# A minibinder at the active site of shikimate kinase

A lysine in the phosphate-binding motif of shikimate kinase marks the site where this 64-residue minibinder is modelled to sit.

Target sequence: MQTEQVRNIVLVGFMASGKSSVSRALSRRCRWPRVDVDDEILARAGKPIADIFRDSGEEAFRELERSVVRDLCVGSGRIIAAGGGSFIDEESRSAMLTGGTVFYLSTTPETIHKRVTKGHPNAPVRPLLAGGDPLERIKELLAQRGPAYAQAHHTVETDNLSPVRVAESILKICGPGLGKNTRSNK

Starting binder: SLESLKLQAYLLFYAQNPDIKAGDVLSISFEKEGDKEYLVIYYRKKGKVEEFKVPKEFLEALFD

This is the structural model for those sequences.
Amino acid sequence: MQTEQVRNIVLVGFMASGKSSVSRALSRRCRWPRVDVDDEILARAGKPIADIFRDSGEEAFRELERSVVRDLCVGSGRIIAAGGGSFIDEESRSAMLTGGTVFYLSTTPETIHKRVTKGHPNAPVRPLLAGGDPLERIKELLAQRGPAYAQAHHTVETDNLSPVRVAESILKICGPGLGKNTRSNK
Amino acid sequence: SLESLKLQAYLLFYAQNPDIKAGDVLSISFEKEGDKEYLVIYYRKKGKVEEFKVPKEFLEALFD
């Protein structure tokens, strides 16, 4: 019987699923540094993203994203918040699955919709979005991403849970696999 | 939150560009130009990369 070592904790999920709040709660509790993939892509770009597309094309941007994910996942002892479409890309998804324990933060379309419209009366938002029903668009996007998210090592249902409670659930799953890694570079 | 702003920008984008598939959205980024802040969506259309840019203030006013 072998105890699996948790090398990195990787959070994936749809926009507004709480990845930022949960990753911060995790970082405070297990004392692992937190990194955000989208922030790292911007930092490594070295020039405006528009210039990358104009000067070098779509493939260069994709390789930048893949390179960032690969480098983050080679290390250890980090909470990696994977935003945008990085887990949708097969190569980046493989790097995350190999380099860490991947938790999908499963949030219902209804909860996501509520979060994105919550600080404002809903009626003014619907006419401005006249090209479609926001909830239906969220459902479509989630359905398209479902096959990728289903490949995560764990799914954590987040509806009606605080970020702290979600973080506690993740740490319970990690259990004795959480240890201080010998590599201190973040 | 920034993730909420990105989703708001994307929902606005999709409402105005319903024929663009999710797979053709290449990036949703937060970018600064001087003192102004933007949500920018880069997407593929007819083999070329296009840009949809929304001021952060517009999204905040829209969803505030």
């Amino acid at each position: 019987m072998q105890t699996e070592q948790v090398r990195n904790i990787v959070l994936v999920g749809f926009m507004a699923s709480g990845k930022s709040s949960v990753s911060r709660a995790l970082s405070r509790r297990c004392r692992w540094p937190r990194v955000d993939v989208d922030d790292e892509i911007l930092a490594r770009a070295g020039k405006p993203i528009a210039d990358i597309f104009r000067d070098s094309g779509e493939e260069a941007f994709r390789e930048l994203e893949r390179s960032v994910v690969r480098d983050l996942c080679v290390g250890s002892g980090r909470i990696i918040a994977a935003g945008g479409g990085s887990f949708i890309d097969e190569e980046s998804r493989s790097a995350m699955l190999t380099g860490g324990t991947v938790f999908y933060l499963s949030t219902t379309p209804e909860t996501i919709h509520k979060r994105v419209t919550k600080g404002h009366p809903n009626a003014p938002v619907r006419p401005l979005l006249a090209g479609g029903d926001p909830l239906e668009r969220i459902k479509e996007l989630l359905a398209q991403r479902g096959p990728a998210y289903a490949q995560a090592h764990h799914t954590v249902e987040t509806d009606n849970l605080s970020p702290v409670r979600v973080a506690e659930s993740i740490l319970k799953i990690c259990g004795p696999g959480l240890g201080k890694n010998t590599r201190s570079n973040k | 939150s920034l993730e909420s702003l990105k989703l708001q920008a994307y929902l606005l984008f999709y409402a105005q560009n319903p024929d663009i598939k999710a797979g053709d959205v290449l990036s949703i980024s937060f970018e600064k130009e001087g003192d102004k802040e933007y949500l920018v969506i880069y997407y593929r259309k007819k083999g070329k990369v296009e840009e949809f840019k929304v001021p952060k203030e517009f999204l905040e006013a829209l969803f505030d």

That lysine, target K19, pairs with E3 on the binder's first helix, which continues past target V116, L128 and L129. The binder's strands cover a neighboring patch around target F53, E58 and F61. Nothing here is measured in a lab: the structures are predicted, and each effect is judged from a computed assessment of the interface.

Each trial makes one substitution in the running best, initially the starting binder, and is compared with it.

## The first strand and the first helix

What happens when L26Q puts an amide on the binder's first strand? The variant ranks far worse. L26 rests against target F53 and E58, and its backbone hydrogen-bonds to target R62. The glutamine variant cannot be placed reliably, so its contacts are unknown, but a polar group is probably a poor partner for the F53 ring.

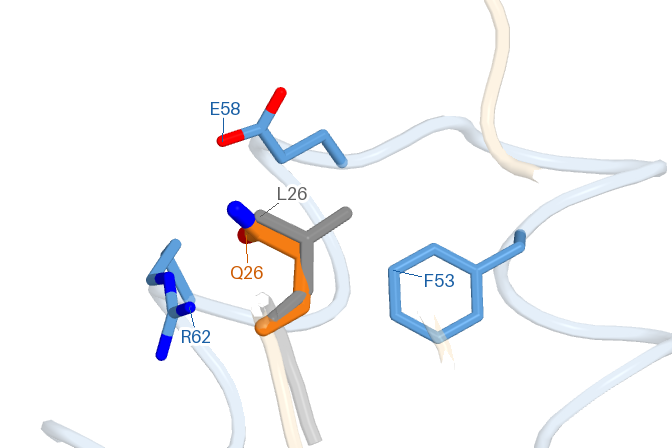
L26Q laid onto the earlier design's pose, with the old side chain gray, the new one orange, and target F53, E58 and R62 blue. Each close-up shows one of several predicted models, with close polar atoms joined by dashes; the description keeps to bonds found in a majority of the models.

How does S4I, near the start of the first helix, fare? It ranks better and joins the running best. Serine only grazes target A16 and V116, whereas isoleucine packs against R115 and V116, plausibly burying more nonpolar surface. Next door, binder E3 gains a hydrogen bond to the backbone of target A16 and packing against K19, and no longer lies near the like charge of target D38.

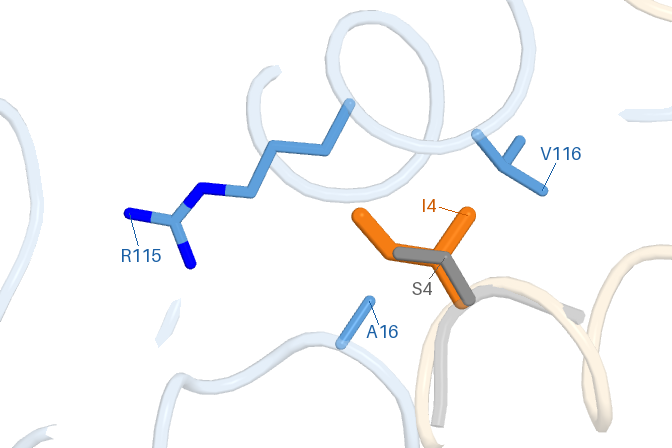
S4I with target A16, R115 and V116.

What does Q16L do at the other end of that helix? It is predicted to weaken binding, so Q16 stays. Glutamine brushes target L128, while leucine finds no lasting contact. Binder E3 also trades packing against target K19 for a hydrogen bond to S20. These small shifts do not clearly explain the result.

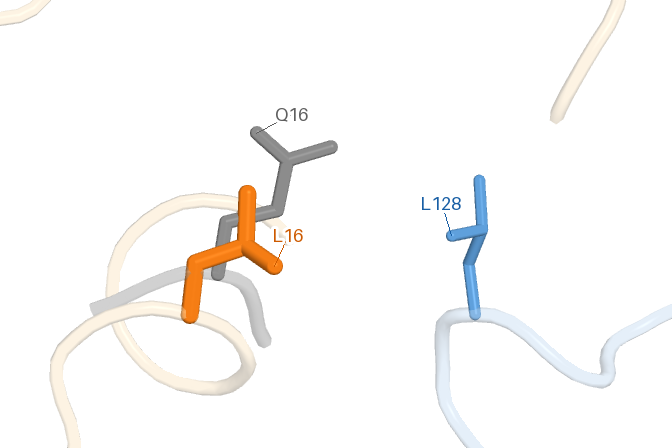
Q16L with target L128.

Does removing a hydroxyl from the first helix with Y14F matter? The substitution is predicted to be neutral and is not kept. Either ring lies against target R137, suggesting that the hydroxyl adds little. On the binder's second helix, L62 gains contact with target V125 while F58 loses target L128.

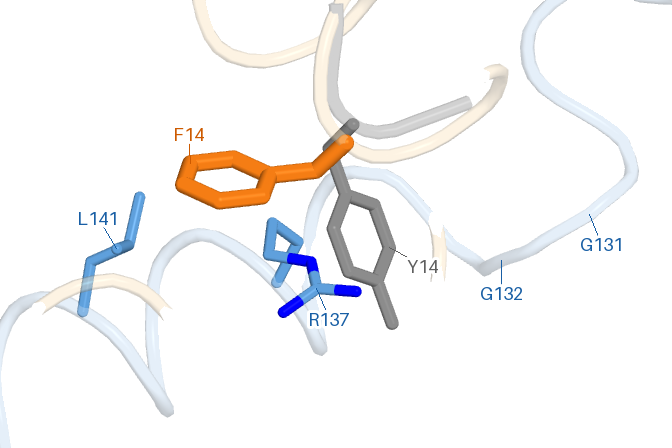
Y14F with target G131, G132, R137 and L141.

## Salt bridges and the helix face

What follows when E3T places threonine opposite target K19? The design underperforms in silico, and E3 remains. Glutamate forms a salt bridge with K19 and accepts hydrogen bonds from the target backbone from A16 through S20, much as a phosphate might. Threonine keeps only the packing against target M15 and the bond to A16, and binder L12 loses target L128. Lost charge, shorter reach or both could be responsible.

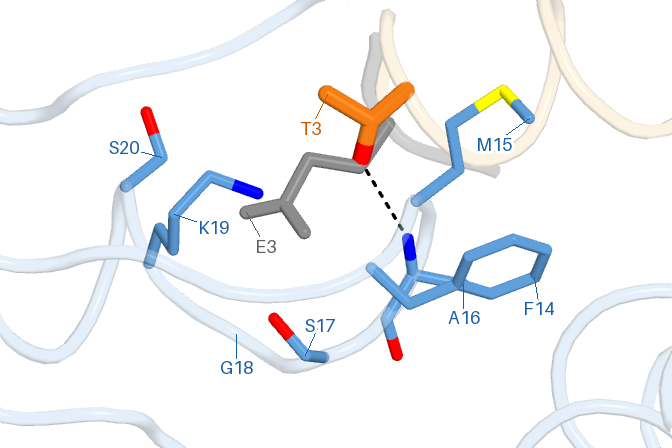
E3T with the target stretch from F14 to S20.

On the second strand, what is the effect of R44N? It ranks worse and is set aside. The arginine's salt bridge with target E58 becomes a hydrogen bond from a neutral amide, which probably complements the carboxylate less well.

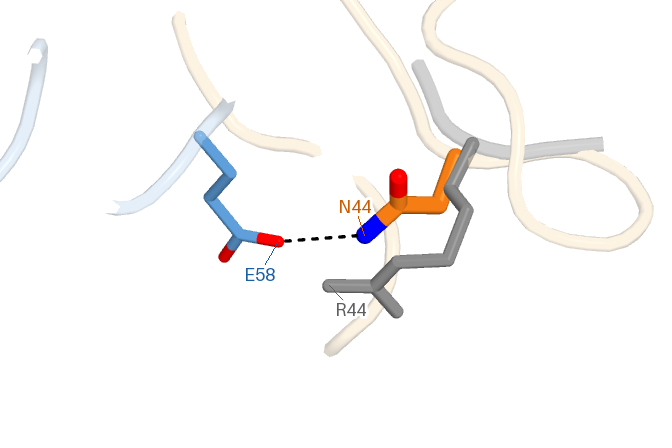
R44N with target E58.

How does the first helix respond to Q8Y? The substitution is predicted to be strongly deleterious. Q8 both packs against target V116 and hydrogen-bonds to its backbone. With tyrosine, the prediction settles on no trustworthy arrangement. The rigid ring may be too bulky here, or unable to reproduce that bond.

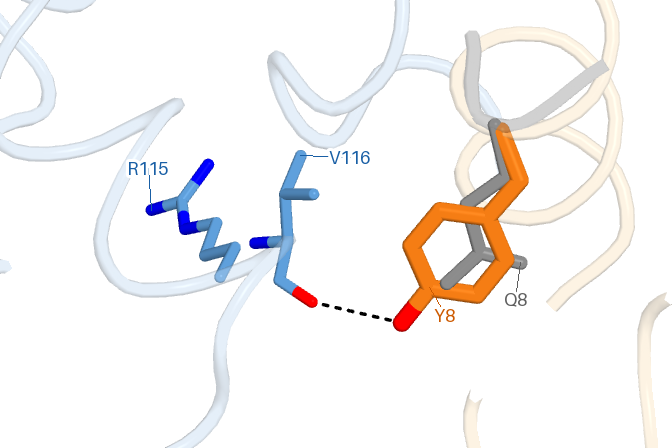
Q8Y with target R115 and V116.

What about A15Y, two turns farther along? This variant ranks worse, leaving alanine in place. A15 sits against target L129, but tyrosine contacts L128 instead, and binder F58 loses its own contact with L128. The larger side chain appears to disturb the existing packing.

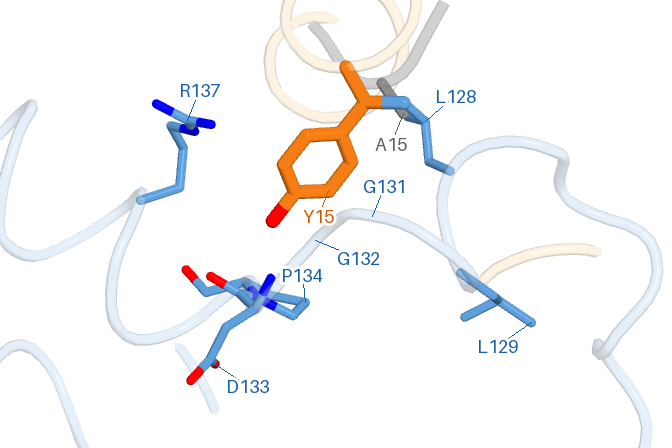
A15Y with nearby target residues including L128, L129, P134 and R137.

What if E3D shortens the acid facing target K19? The ranking is essentially unchanged, and the running best keeps glutamate. Like threonine, aspartate touches target M15 and bonds to the backbone of A16, but it also preserves the K19 salt bridge. The comparison suggests that charge matters more here than the full set of backbone hydrogen bonds.

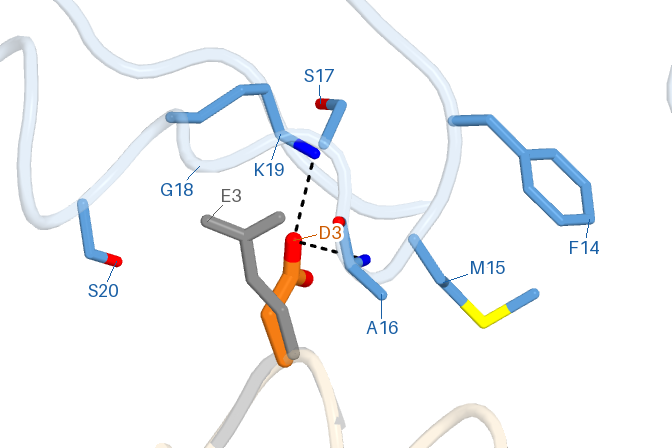
E3D with the target stretch from F14 to S20.

Where does Y10L, in the middle of the first helix, land? It outperforms the running best in silico and is carried forward with S4I. Tyrosine packs against target L141, whereas leucine only skims M15 and L141, so the contacts do not account for the gain. Leucine's greater tendency to form helices is one possible reason.

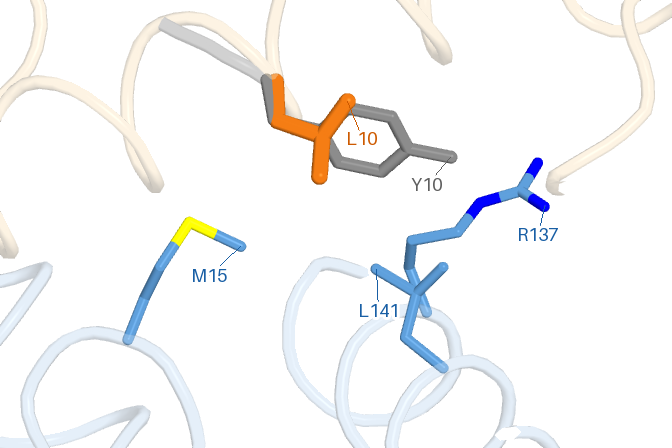
Y10L with target M15, R137 and L141.

Does A15V, which adds two methyl groups, change the prediction? It is predicted to weaken binding and is dropped. Valine retains alanine's contact with target L129, but binder L12 loses its hold on that residue. Both larger side chains tried here thus cost another binder residue a contact, hinting that space is limited.

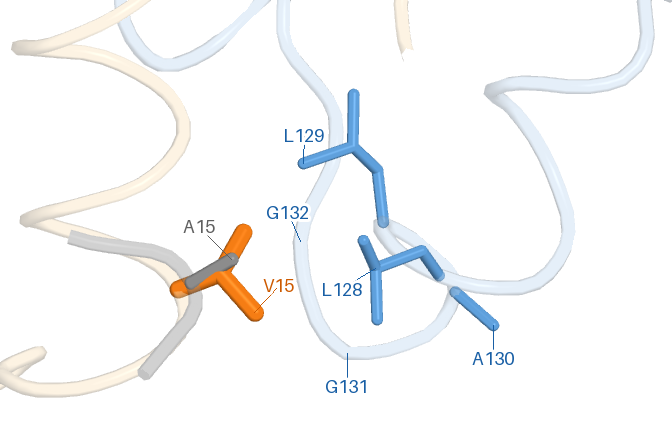
A15V with the target stretch from L128 to G132.

How does histidine compare with arginine in R44H? It underperforms in silico, so R44 stays. Histidine hydrogen-bonds to target E58 and packs against it, but the salt bridge is gone. Because histidine is mostly uncharged at neutral pH, this result and R44N both point to a preference for a long, positive side chain.

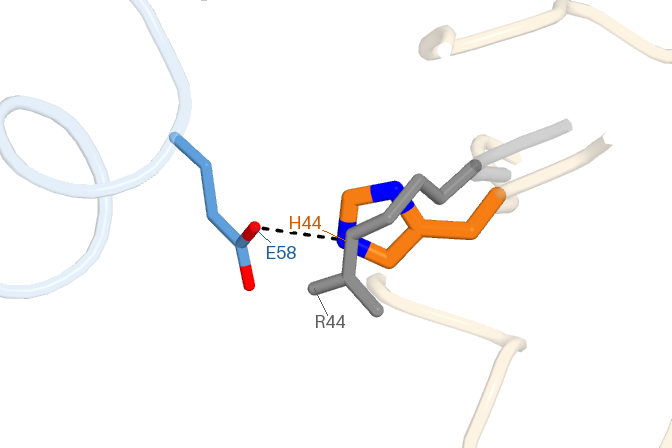
R44H with target E58.

What does Y14F do now that binder position 10 holds leucine? It again ranks about the same, and tyrosine is retained. Phenylalanine keeps the contact with target R137 and adds one with L141, to no evident advantage. In both backgrounds, the ring seems sufficient without its hydroxyl.

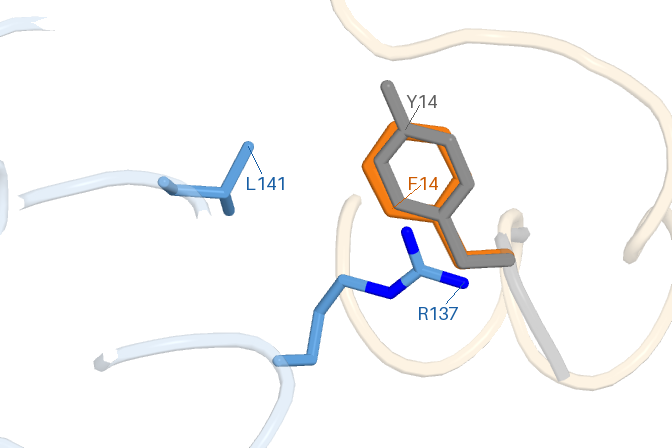
Y14F with target R137 and L141.

## The strands over the aromatic patch

What comes of S27A on the first strand? It is predicted to be beneficial and enters the running best. Serine contacts target F53 and F61, while alanine contacts only F61. Added packing is therefore an unlikely explanation, but alanine may avoid the cost of stripping water from a hydroxyl beside aromatic rings.

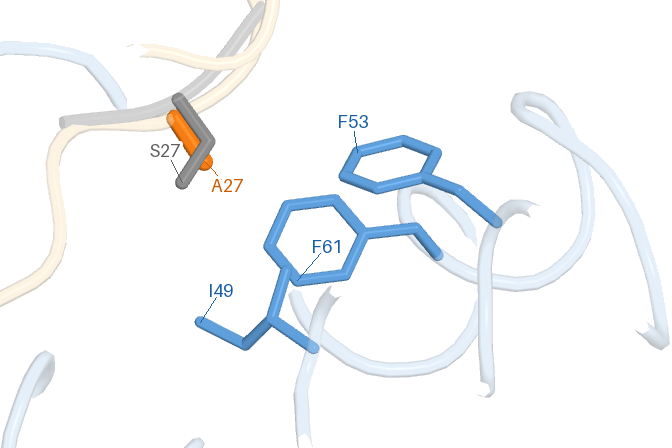
S27A with target I49, F53 and F61.

How does Y42E play out on the second strand? It ranks far worse and is not adopted. Y42 covers target I49, A50 and F53, and with glutamate the binder has no dependable modelled position. Replacing a broad ring with a charge probably removes packing and makes this nonpolar patch costly to cover.

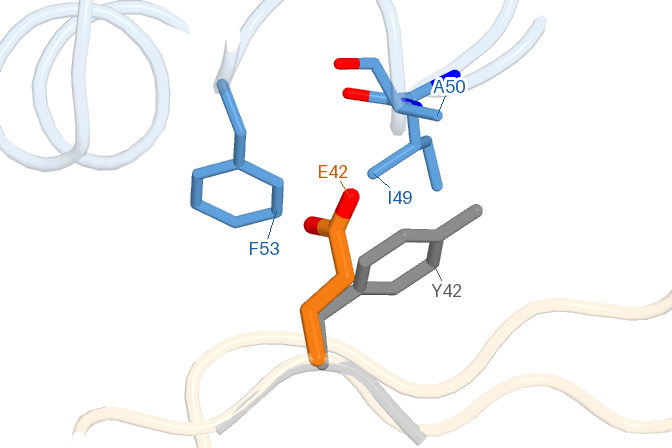
Y42E laid onto the earlier design's pose, with target I49, A50 and F53.

## The whole interface

The best design overall is S4I+Y10L+S27A. It ranks far better than the start, and its interface is predicted with confidence.

Final binder: SLEILKLQALLLFYAQNPDIKAGDVLAISFEKEGDKEYLVIYYRKKGKVEEFKVPKEFLEALFD

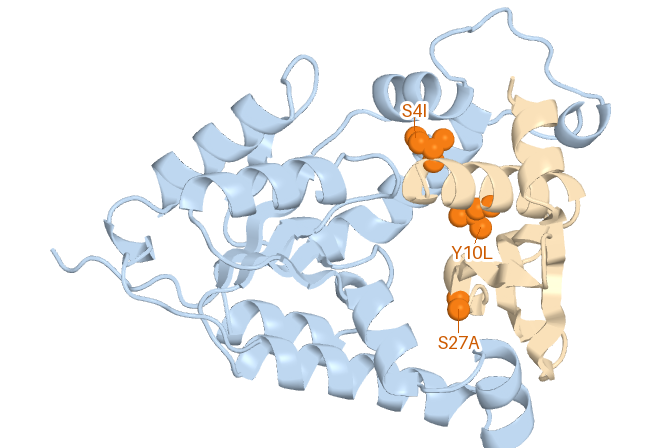
The final complex, with the target pale blue, the binder pale orange and the side chains of S4I+Y10L+S27A as orange spheres.

On the binder's first helix, the predictions favor an acid at position 3, either glutamate or aspartate, to pair with target K19. They also favor isoleucine at 4 and glutamine at 8, which offer target V116 nonpolar packing and a backbone hydrogen bond. Leucine is preferred to tyrosine at 10 and glutamine to leucine at 16, for reasons the contacts leave open. Position 14 accepts either ring tried against target R137, while 15 does best as a small alanine beside target L129.

On the strands, the predictions favor binder L26, A27 and Y42 as a hydrophobic cover for target I49, F53 and F61, with binder R44 supplying a positive charge for target E58. The largest predicted losses come from a polar or charged side chain at 26 or 42 and a bulky ring at 8. Removing the charge at 3 or 44, or enlarging 15, is also expected to weaken binding.